Researcher: The target is a LuxR family transcriptional regulator from Pseudomonadota: MNELAERPLFLNLSSPLSLREREVLRWSAQGKTSYEIGIILGLTERTINFHIAKSIMKLDASNKTHAVVKAVLLGLIVFA

The starting design is a 75-residue minibinder: SPDSNLTPRQRAAVESLAAQARVFARLEGVTTPEEAARVGREFVEMAFVYSGITSPEDRRIIRAALEPRLRRLAQ

This is the structural model for those sequences.
Amino acid sequence: MNELAERPLFLNLSSPLSLREREVLRWSAQGKTSYEIGIILGLTERTINFHIAKSIMKLDASNKTHAVVKAVLLGLIVFA
Amino acid sequence: SPDSNLTPRQRAAVESLAAQARVFARLEGVTTPEEAARVGREFVEMAFVYSGITSPEDRRIIRAALEPRLRRLAQ
């Protein structure tokens, strides 16, 4: 019997995104550029792009915007 | 060829990192093979920091295997 169908999504979620990756996508969902996110988080723009690239790959997305949409739909970040 | 002597674990890392580097290069807006190679090497070094690939020998082998691919990231 398949027990995965009865588990709450978040309790059994093997989230593909790290905490930093979620944080970066959360700011991206609010319209911040990688440069702006770097200022907010005290990281370089290039480091922000590194985390975005990881997120795109982990979510099997086509680009940053698609990754943000998928992350919201999967409940990995909150769109405010 | 740099790919001919890779262990399965090294090969998996090389393939995964090459795919990730292409996404990164697109985000960075690279337009030339020389720029792509430089940006790609930076990506690889960052990836080593965040990965479980800590062996200097594994890193050396993976760098060598990735190098010919990095110039093509602008394509």
């Amino acid at each position: 019997m398949n027990e995965l169908a009865e588990r709450p999504l978040f309790l059994n979620l093997s989230s593909p995104l790290s905490l930093r990756e979620r944080e970066v996508l959360r700011w991206s969902a609010q319209g911040k550029t990688s440069y702006e996110i770097g200022i907010i988080l005290g990281l370089t723009e290039r480091t922000i792009n590194f985390h975005i690239a990881k997120s795109i790959m982990k979510l099997d997305a086509s680009n940053k915007t698609h990754a943000v949409v998928k992350a919201v739909l999967l409940g990995l970040i909150v769109f405010a | 060829s740099p790919d001919s002597n890779l262990t399965p674990r090294q090969r998996a890392a090389v393939e995964s990192l090459a795919a990730q580097a292409r996404v990164f290069a697109r985000l960075e807006g690279v337009t030339t093979p020389e720029e792509a190679a430089r940006v790609g090497r930076e990506f690889v070094e960052m990836a080593f920091v965040y990965s479980g690939i800590t062996s200097p020998e594994d890193r050396r082998i993976i760098r060598a295997a990735l190098e010919p691919r990095l110039r093509r990231l602008a394509q």

How does it sit?

Modeller: Two binder helices meet the target. On helix 1, Gln20, Val23, Phe24 and Leu27 cover the target's surface from Arg46 to Met57. On helix 2, Phe43, Met46 and Tyr50 gather around target Phe50. Binder Glu28 and Glu42 both form salt bridges with target Arg46. All structures and outcomes here are computed predictions, plausible but not confirmed by measurement.

Researcher: With that as the reference, what does Glu28Trp/Phe43Met do to the binder?

Modeller: It is predicted to bind worse. Glu28 pairs with target Arg46 and hydrogen-bonds to target Asn49, while Phe43 rests on target Phe50. The changed binder cannot be placed reliably, and either the lost charge or the lost ring could be responsible.

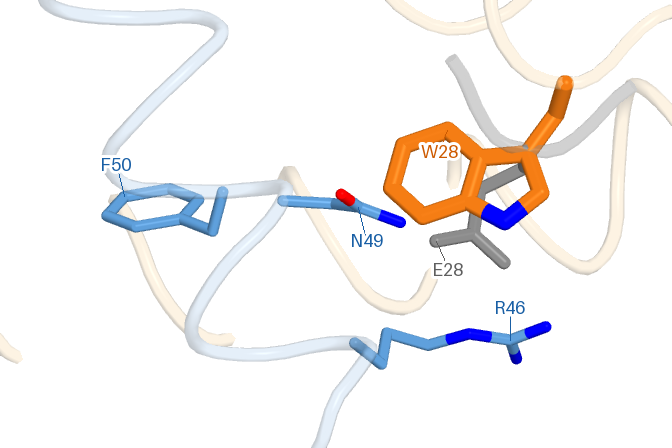
Glu28Trp overlaid on the reference pose near target Arg46, Asn49 and Phe50, with the old side chain gray, the new one orange and target residues blue. The close-ups each come from a single predicted structure, whose polar contacts are dashed; the text counts only contacts that most of the models share.

Researcher: What about Ala25Leu/Tyr50Glu?

Modeller: This is expected to help greatly, and it becomes the reference. Position 25, on helix 1, has no lasting target contact either way. Tyr50 lies against target Phe50 and His51; Glu50 keeps the former contact and sits near the like-charged target Glu21. Binder Val39 also gains contact with target Arg46. These contacts do not explain so large a gain, and neither change can take sole credit.

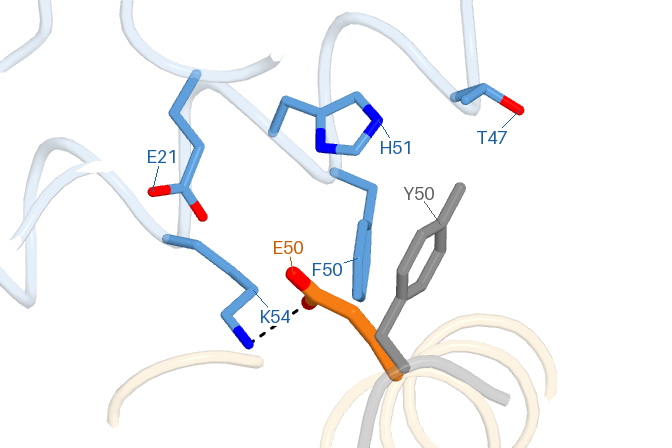
Tyr50Glu near target Glu21, Phe50, His51 and Lys54.

Researcher: And Glu42Asn, on helix 2?

Modeller: It is predicted to be strongly deleterious. The salt bridge and packing with target Arg46 give way to a hydrogen bond. A shorter, neutral amide seems a poor substitute for a carboxylate beside this positive side chain.

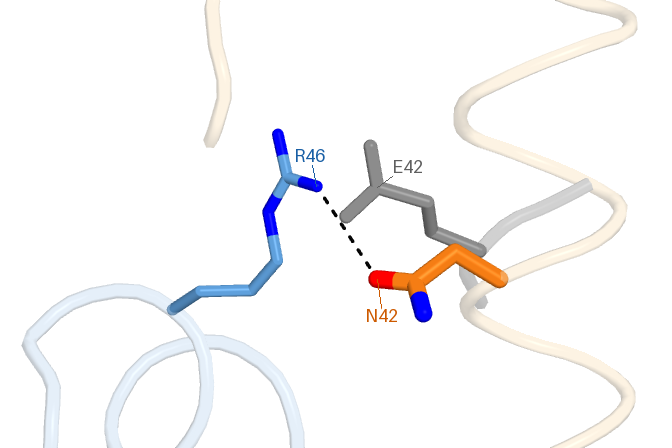
Glu42Asn beside target Arg46.

Researcher: How does Phe24His/Glu28Thr fare?

Modeller: Much worse binding is predicted. Phe24 lies across target Arg46, Asn49, Phe50 and Ala53. Histidine is smaller and more polar, and threonine cannot reproduce the Glu28 salt bridge. No dependable pose emerges, so the new contacts are unknown.

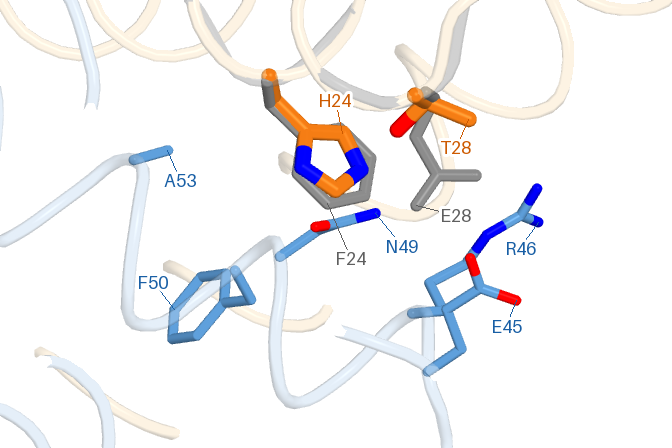
Phe24His/Glu28Thr overlaid on the reference pose near target Arg46, Asn49, Phe50 and Ala53.

Researcher: What happens with Phe24Leu/Leu27Tyr?

Modeller: The pair is expected to hurt badly, leaving the binder's placement uncertain. Leu27 normally nestles against target Asn49, Ile52 and Ala53. Tyrosine may crowd that patch, while leucine at 24 lacks phenylalanine's broad, flat face.

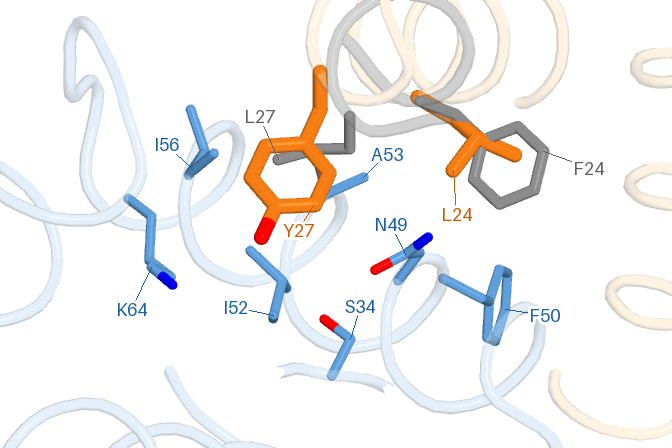
Phe24Leu/Leu27Tyr near target Asn49, Phe50, Ile52 and Ala53.

Researcher: And Phe24Leu/Ala47Leu?

Modeller: This design is predicted to bind far worse and has no convincing pose. In the reference, both Phe24 and Ala47, on helix 2, touch target Phe50. Removing one ring and adding bulk nearby could each disturb the fit around it.

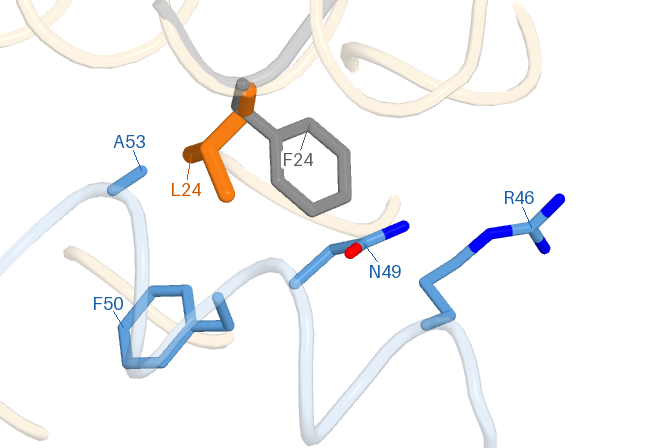
Phe24Leu near target Arg46, Asn49, Phe50 and Ala53.

Researcher: What does Gln20Gly/Glu28Thr do?

Modeller: It is predicted to be highly deleterious, with no settled arrangement on the target. Glycine removes the side chain that leans on target Met57 and may loosen helix 1. Threonine takes away a negative charge facing target Arg46.

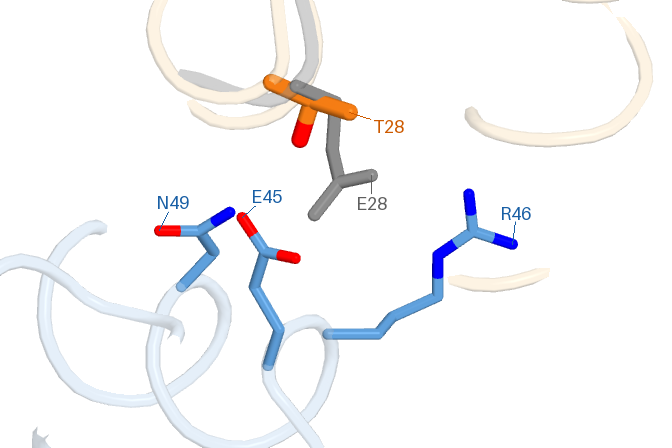
Glu28Thr overlaid on the reference pose near target Glu45, Arg46 and Asn49.

Researcher: How about Val39Glu/Met46Tyr, both on helix 2?

Modeller: These changes are expected to hurt considerably. Val39 touches target Arg46, and Met46 touches target Phe50. An acid might seem to suit the arginine, but no reliable pose results. A rigid tyrosine may fit less well than flexible methionine, though the two effects cannot be separated.

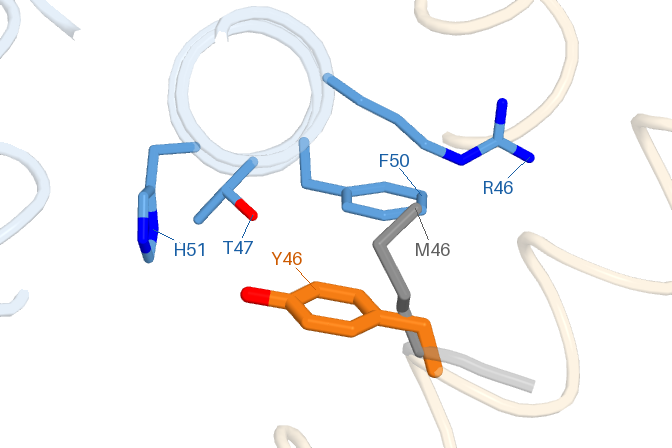
Met46Tyr near target Arg46, Thr47, Phe50 and His51.

Researcher: And Glu28Thr/Glu42Arg?

Modeller: Binding is predicted to be far worse, and the pose is unresolved. Both acids that pair with target Arg46 are gone, and the incoming arginine probably repels it.

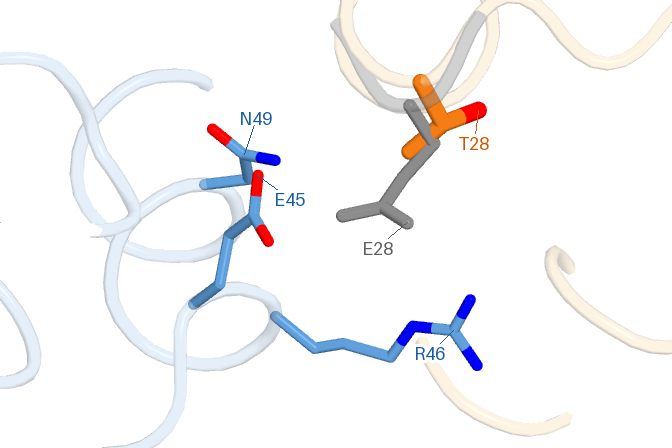
Glu28Thr superimposed on the reference pose beside target Glu45, Arg46 and Asn49.

Researcher: What comes of Ala19Asp/Ala47Ser?

Modeller: It is predicted to be strongly beneficial and becomes the reference. On helix 1, Ala19 rests on target Met57, which Asp19 only grazes. Position 47 trades contact with target Phe50 for a hydrogen bond to target Lys54. That lysine also gains a hydrogen bond from binder Gln20 and packing from binder Phe43, so engaging it plausibly explains the gain.

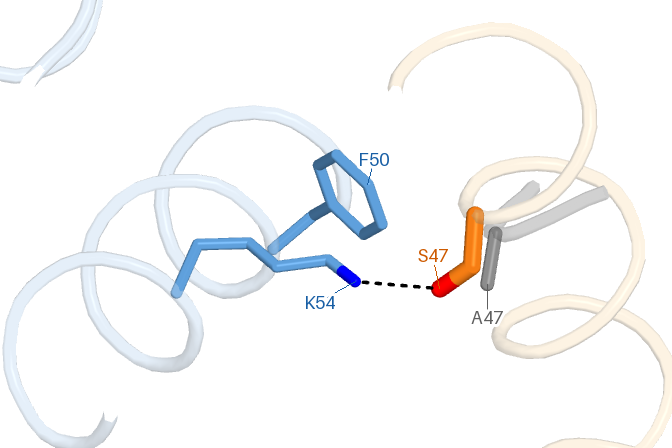
Ala47Ser beside target Phe50 and Lys54.

Researcher: What about Phe24Ile/Glu50Leu?

Modeller: This is expected to hurt severely. Both original residues touch target Phe50, and their replacements yield no trustworthy pose. Branched isoleucine may be unable to cover what the ring covers. Removing the acid near target Glu21 is not enough to compensate, if it helps at all.

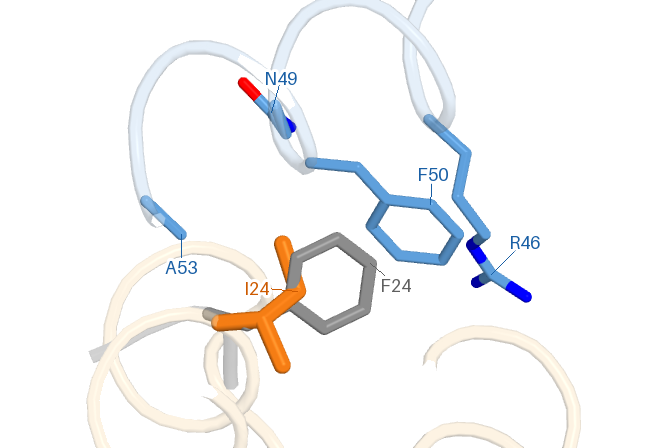
Phe24Ile near target Arg46, Asn49, Phe50 and Ala53.

Researcher: And Leu27Tyr/Glu28Leu?

Modeller: The design is predicted to bind much worse. Tyr27 hydrogen-bonds to target Asn49 and reaches target Ile56 instead of Ala53. Leu28 touches target Arg46 and Asn49, but without glutamate's salt bridge or hydrogen bond. Binder Val39 also leaves target Arg46, and Ser47 loses its bond to target Lys54. The new contacts apparently cannot repay those losses.

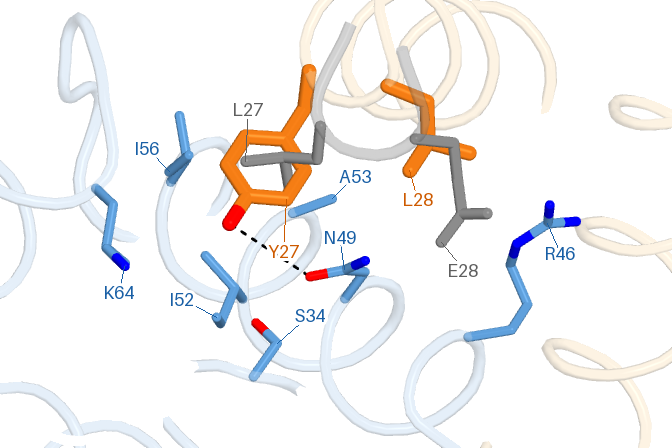
Leu27Tyr/Glu28Leu near target Arg46, Asn49, Ile52, Ala53 and Ile56.

Researcher: How does Glu28Trp/Glu42Trp compare?

Modeller: It is predicted to be very deleterious, with no clear binding position. Bulky neutral rings replace the salt-bridge partners of target Arg46, probably adding crowding to the loss of charge pairing.

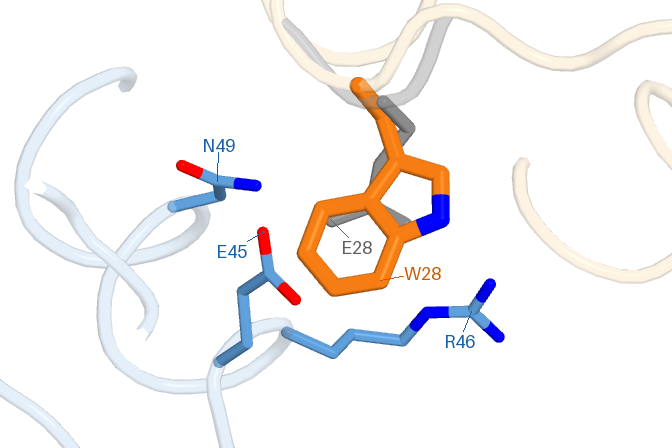
Glu28Trp overlaid on the reference pose near target Glu45, Arg46 and Asn49.

Researcher: What does the reversion Asp19Ala do?

Modeller: It is predicted to be neutral, so the reference keeps Asp19. Either residue only brushes target Met57. Since Ser47 remains, this points to Ala47Ser as the source of the earlier gain.

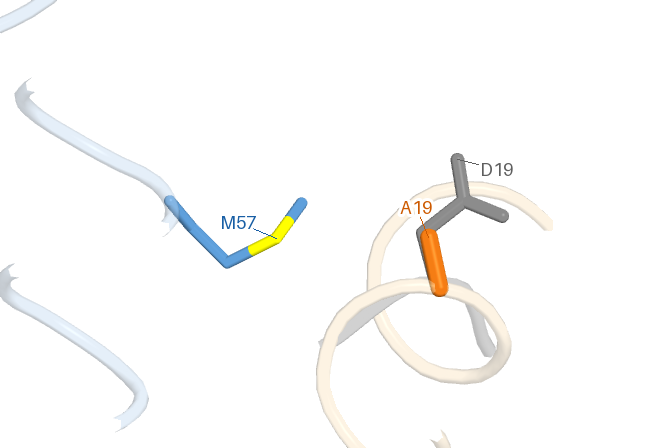
Asp19Ala beside target Met57.

Researcher: And Glu42Leu?

Modeller: That change is expected to hurt greatly. Leucine lies against target Arg46 but forms no salt bridge, and binder Val39 loses its contact there. Together with Glu42Asn, this suggests that neither packing nor hydrogen bonding replaces the charge.

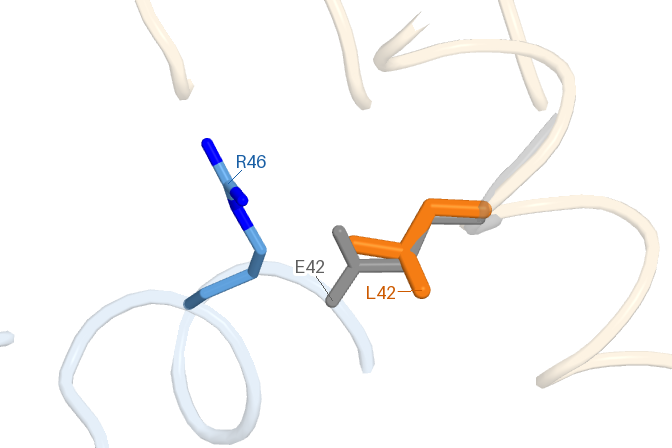
Glu42Leu beside target Arg46.

Researcher: What about Asp19Trp/Leu27Phe?

Modeller: Far worse binding is predicted. Trp19 settles on target Met57, and Phe27 reaches target Ile56 in place of Ala53, but the binder shifts. Although Glu50 gains a salt bridge with target Lys54, Val23 leaves target Ala53 and Ile56, and Glu28 loses its packing against target Arg46. The larger rings may lever helix 1 out of its seat.

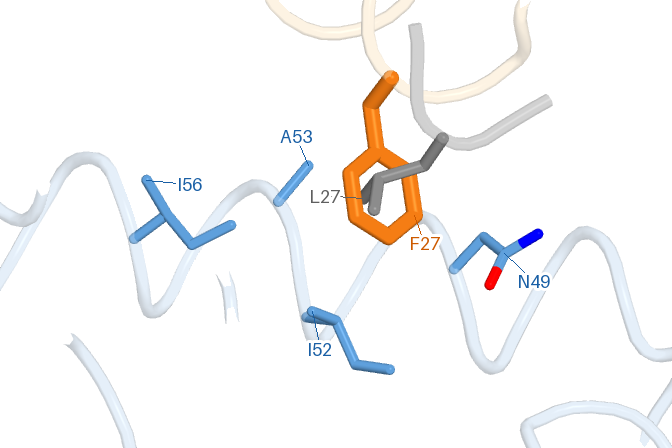
Leu27Phe near target Asn49, Ile52, Ala53 and Ile56.

Researcher: How does Phe24Leu/Phe43Asp fare?

Modeller: It is predicted to be strongly deleterious, and no pose is credible. Both rings contact target Phe50, and Phe43 also lies along target Lys54. Aspartate could in principle attract the lysine, but offers little nonpolar surface for packing.

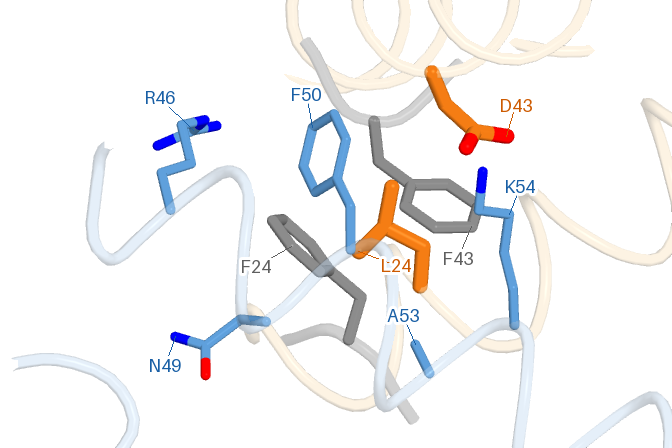
Phe24Leu/Phe43Asp near target Arg46, Asn49, Phe50, Ala53 and Lys54.

Researcher: And Ser51Asp, on helix 2?

Modeller: It is expected to help and is carried into the reference. Serine has no lasting target contact, whereas aspartate forms a salt bridge with target Lys54. The benefit likely comes from adding a charge pair without giving up an existing contact.

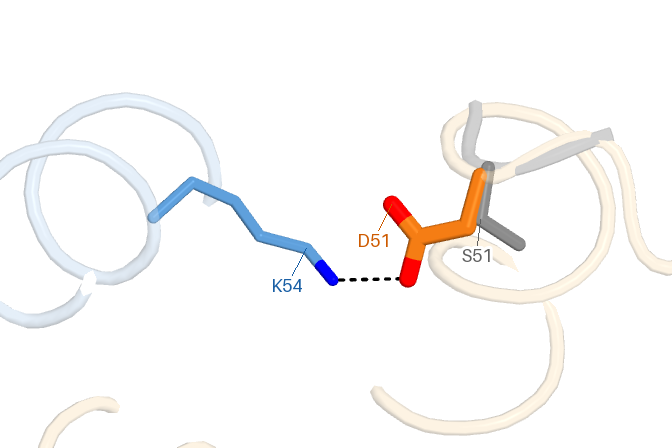
Ser51Asp beside target Lys54.

Researcher: What happens with Gln20Leu/Leu27Lys?

Modeller: The design is predicted to bind far worse, with its placement in doubt. Leucine cannot make Gln20's hydrogen bond to target Lys54, and lysine would bring a charge against nonpolar target Ile52 and Ala53. Either could account for the loss.

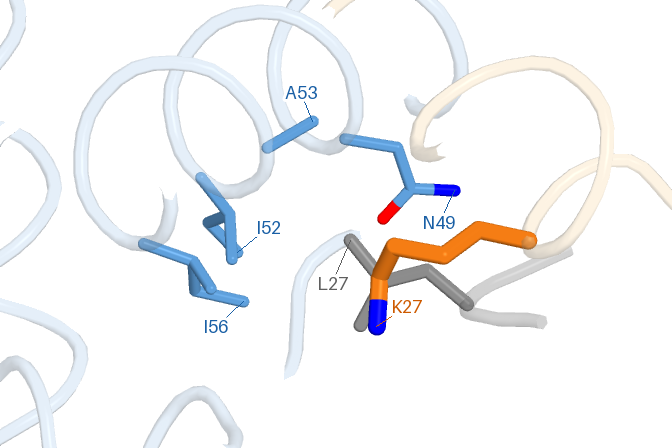
Leu27Lys near target Asn49, Ile52, Ala53 and Ile56.

Researcher: Which design is best overall?

Modeller: The one carrying Ala19Asp/Ala25Leu/Ala47Ser/Tyr50Glu/Ser51Asp, which has a confidently modelled interface and is predicted to bind far better than the start: SPDSNLTPRQRAAVESLADQARVFLRLEGVTTPEEAARVGREFVEMSFVEDGITSPEDRRIIRAALEPRLRRLAQ

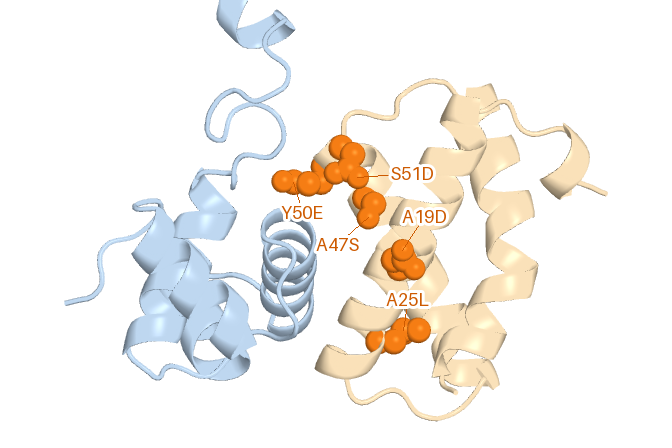
The final complex, with the target pale blue, the binder pale orange and side chains that differ from the start as orange spheres.

Researcher: What does this target want from a binder?

Modeller: The predictions favor a nonpolar center flanked by partners for the target's Arg46 and Lys54. In the center, binder Phe24, Phe43 and Met46 surround target Phe50, while the modestly sized Val23 and Leu27 cover the patch around target Ala53. Target Arg46 is best served by glutamates at binder positions 28 and 42, with the cleanest evidence at 42. Target Lys54 suits a small hydrogen-bonding residue at 47 and an acid at 51, supported by binder Gln20. Leu25 and Glu50 are favored as a pair, and position 19 accepts alanine or aspartate.

The predictions argue against neutralizing the acids at 28 and 42, replacing the phenylalanine at 24, or putting a ring or positive charge at 27, although positions 24, 27 and 28 change only in combination with others. Added bulk appears a poor trade whenever it costs a salt bridge or shifts the binder.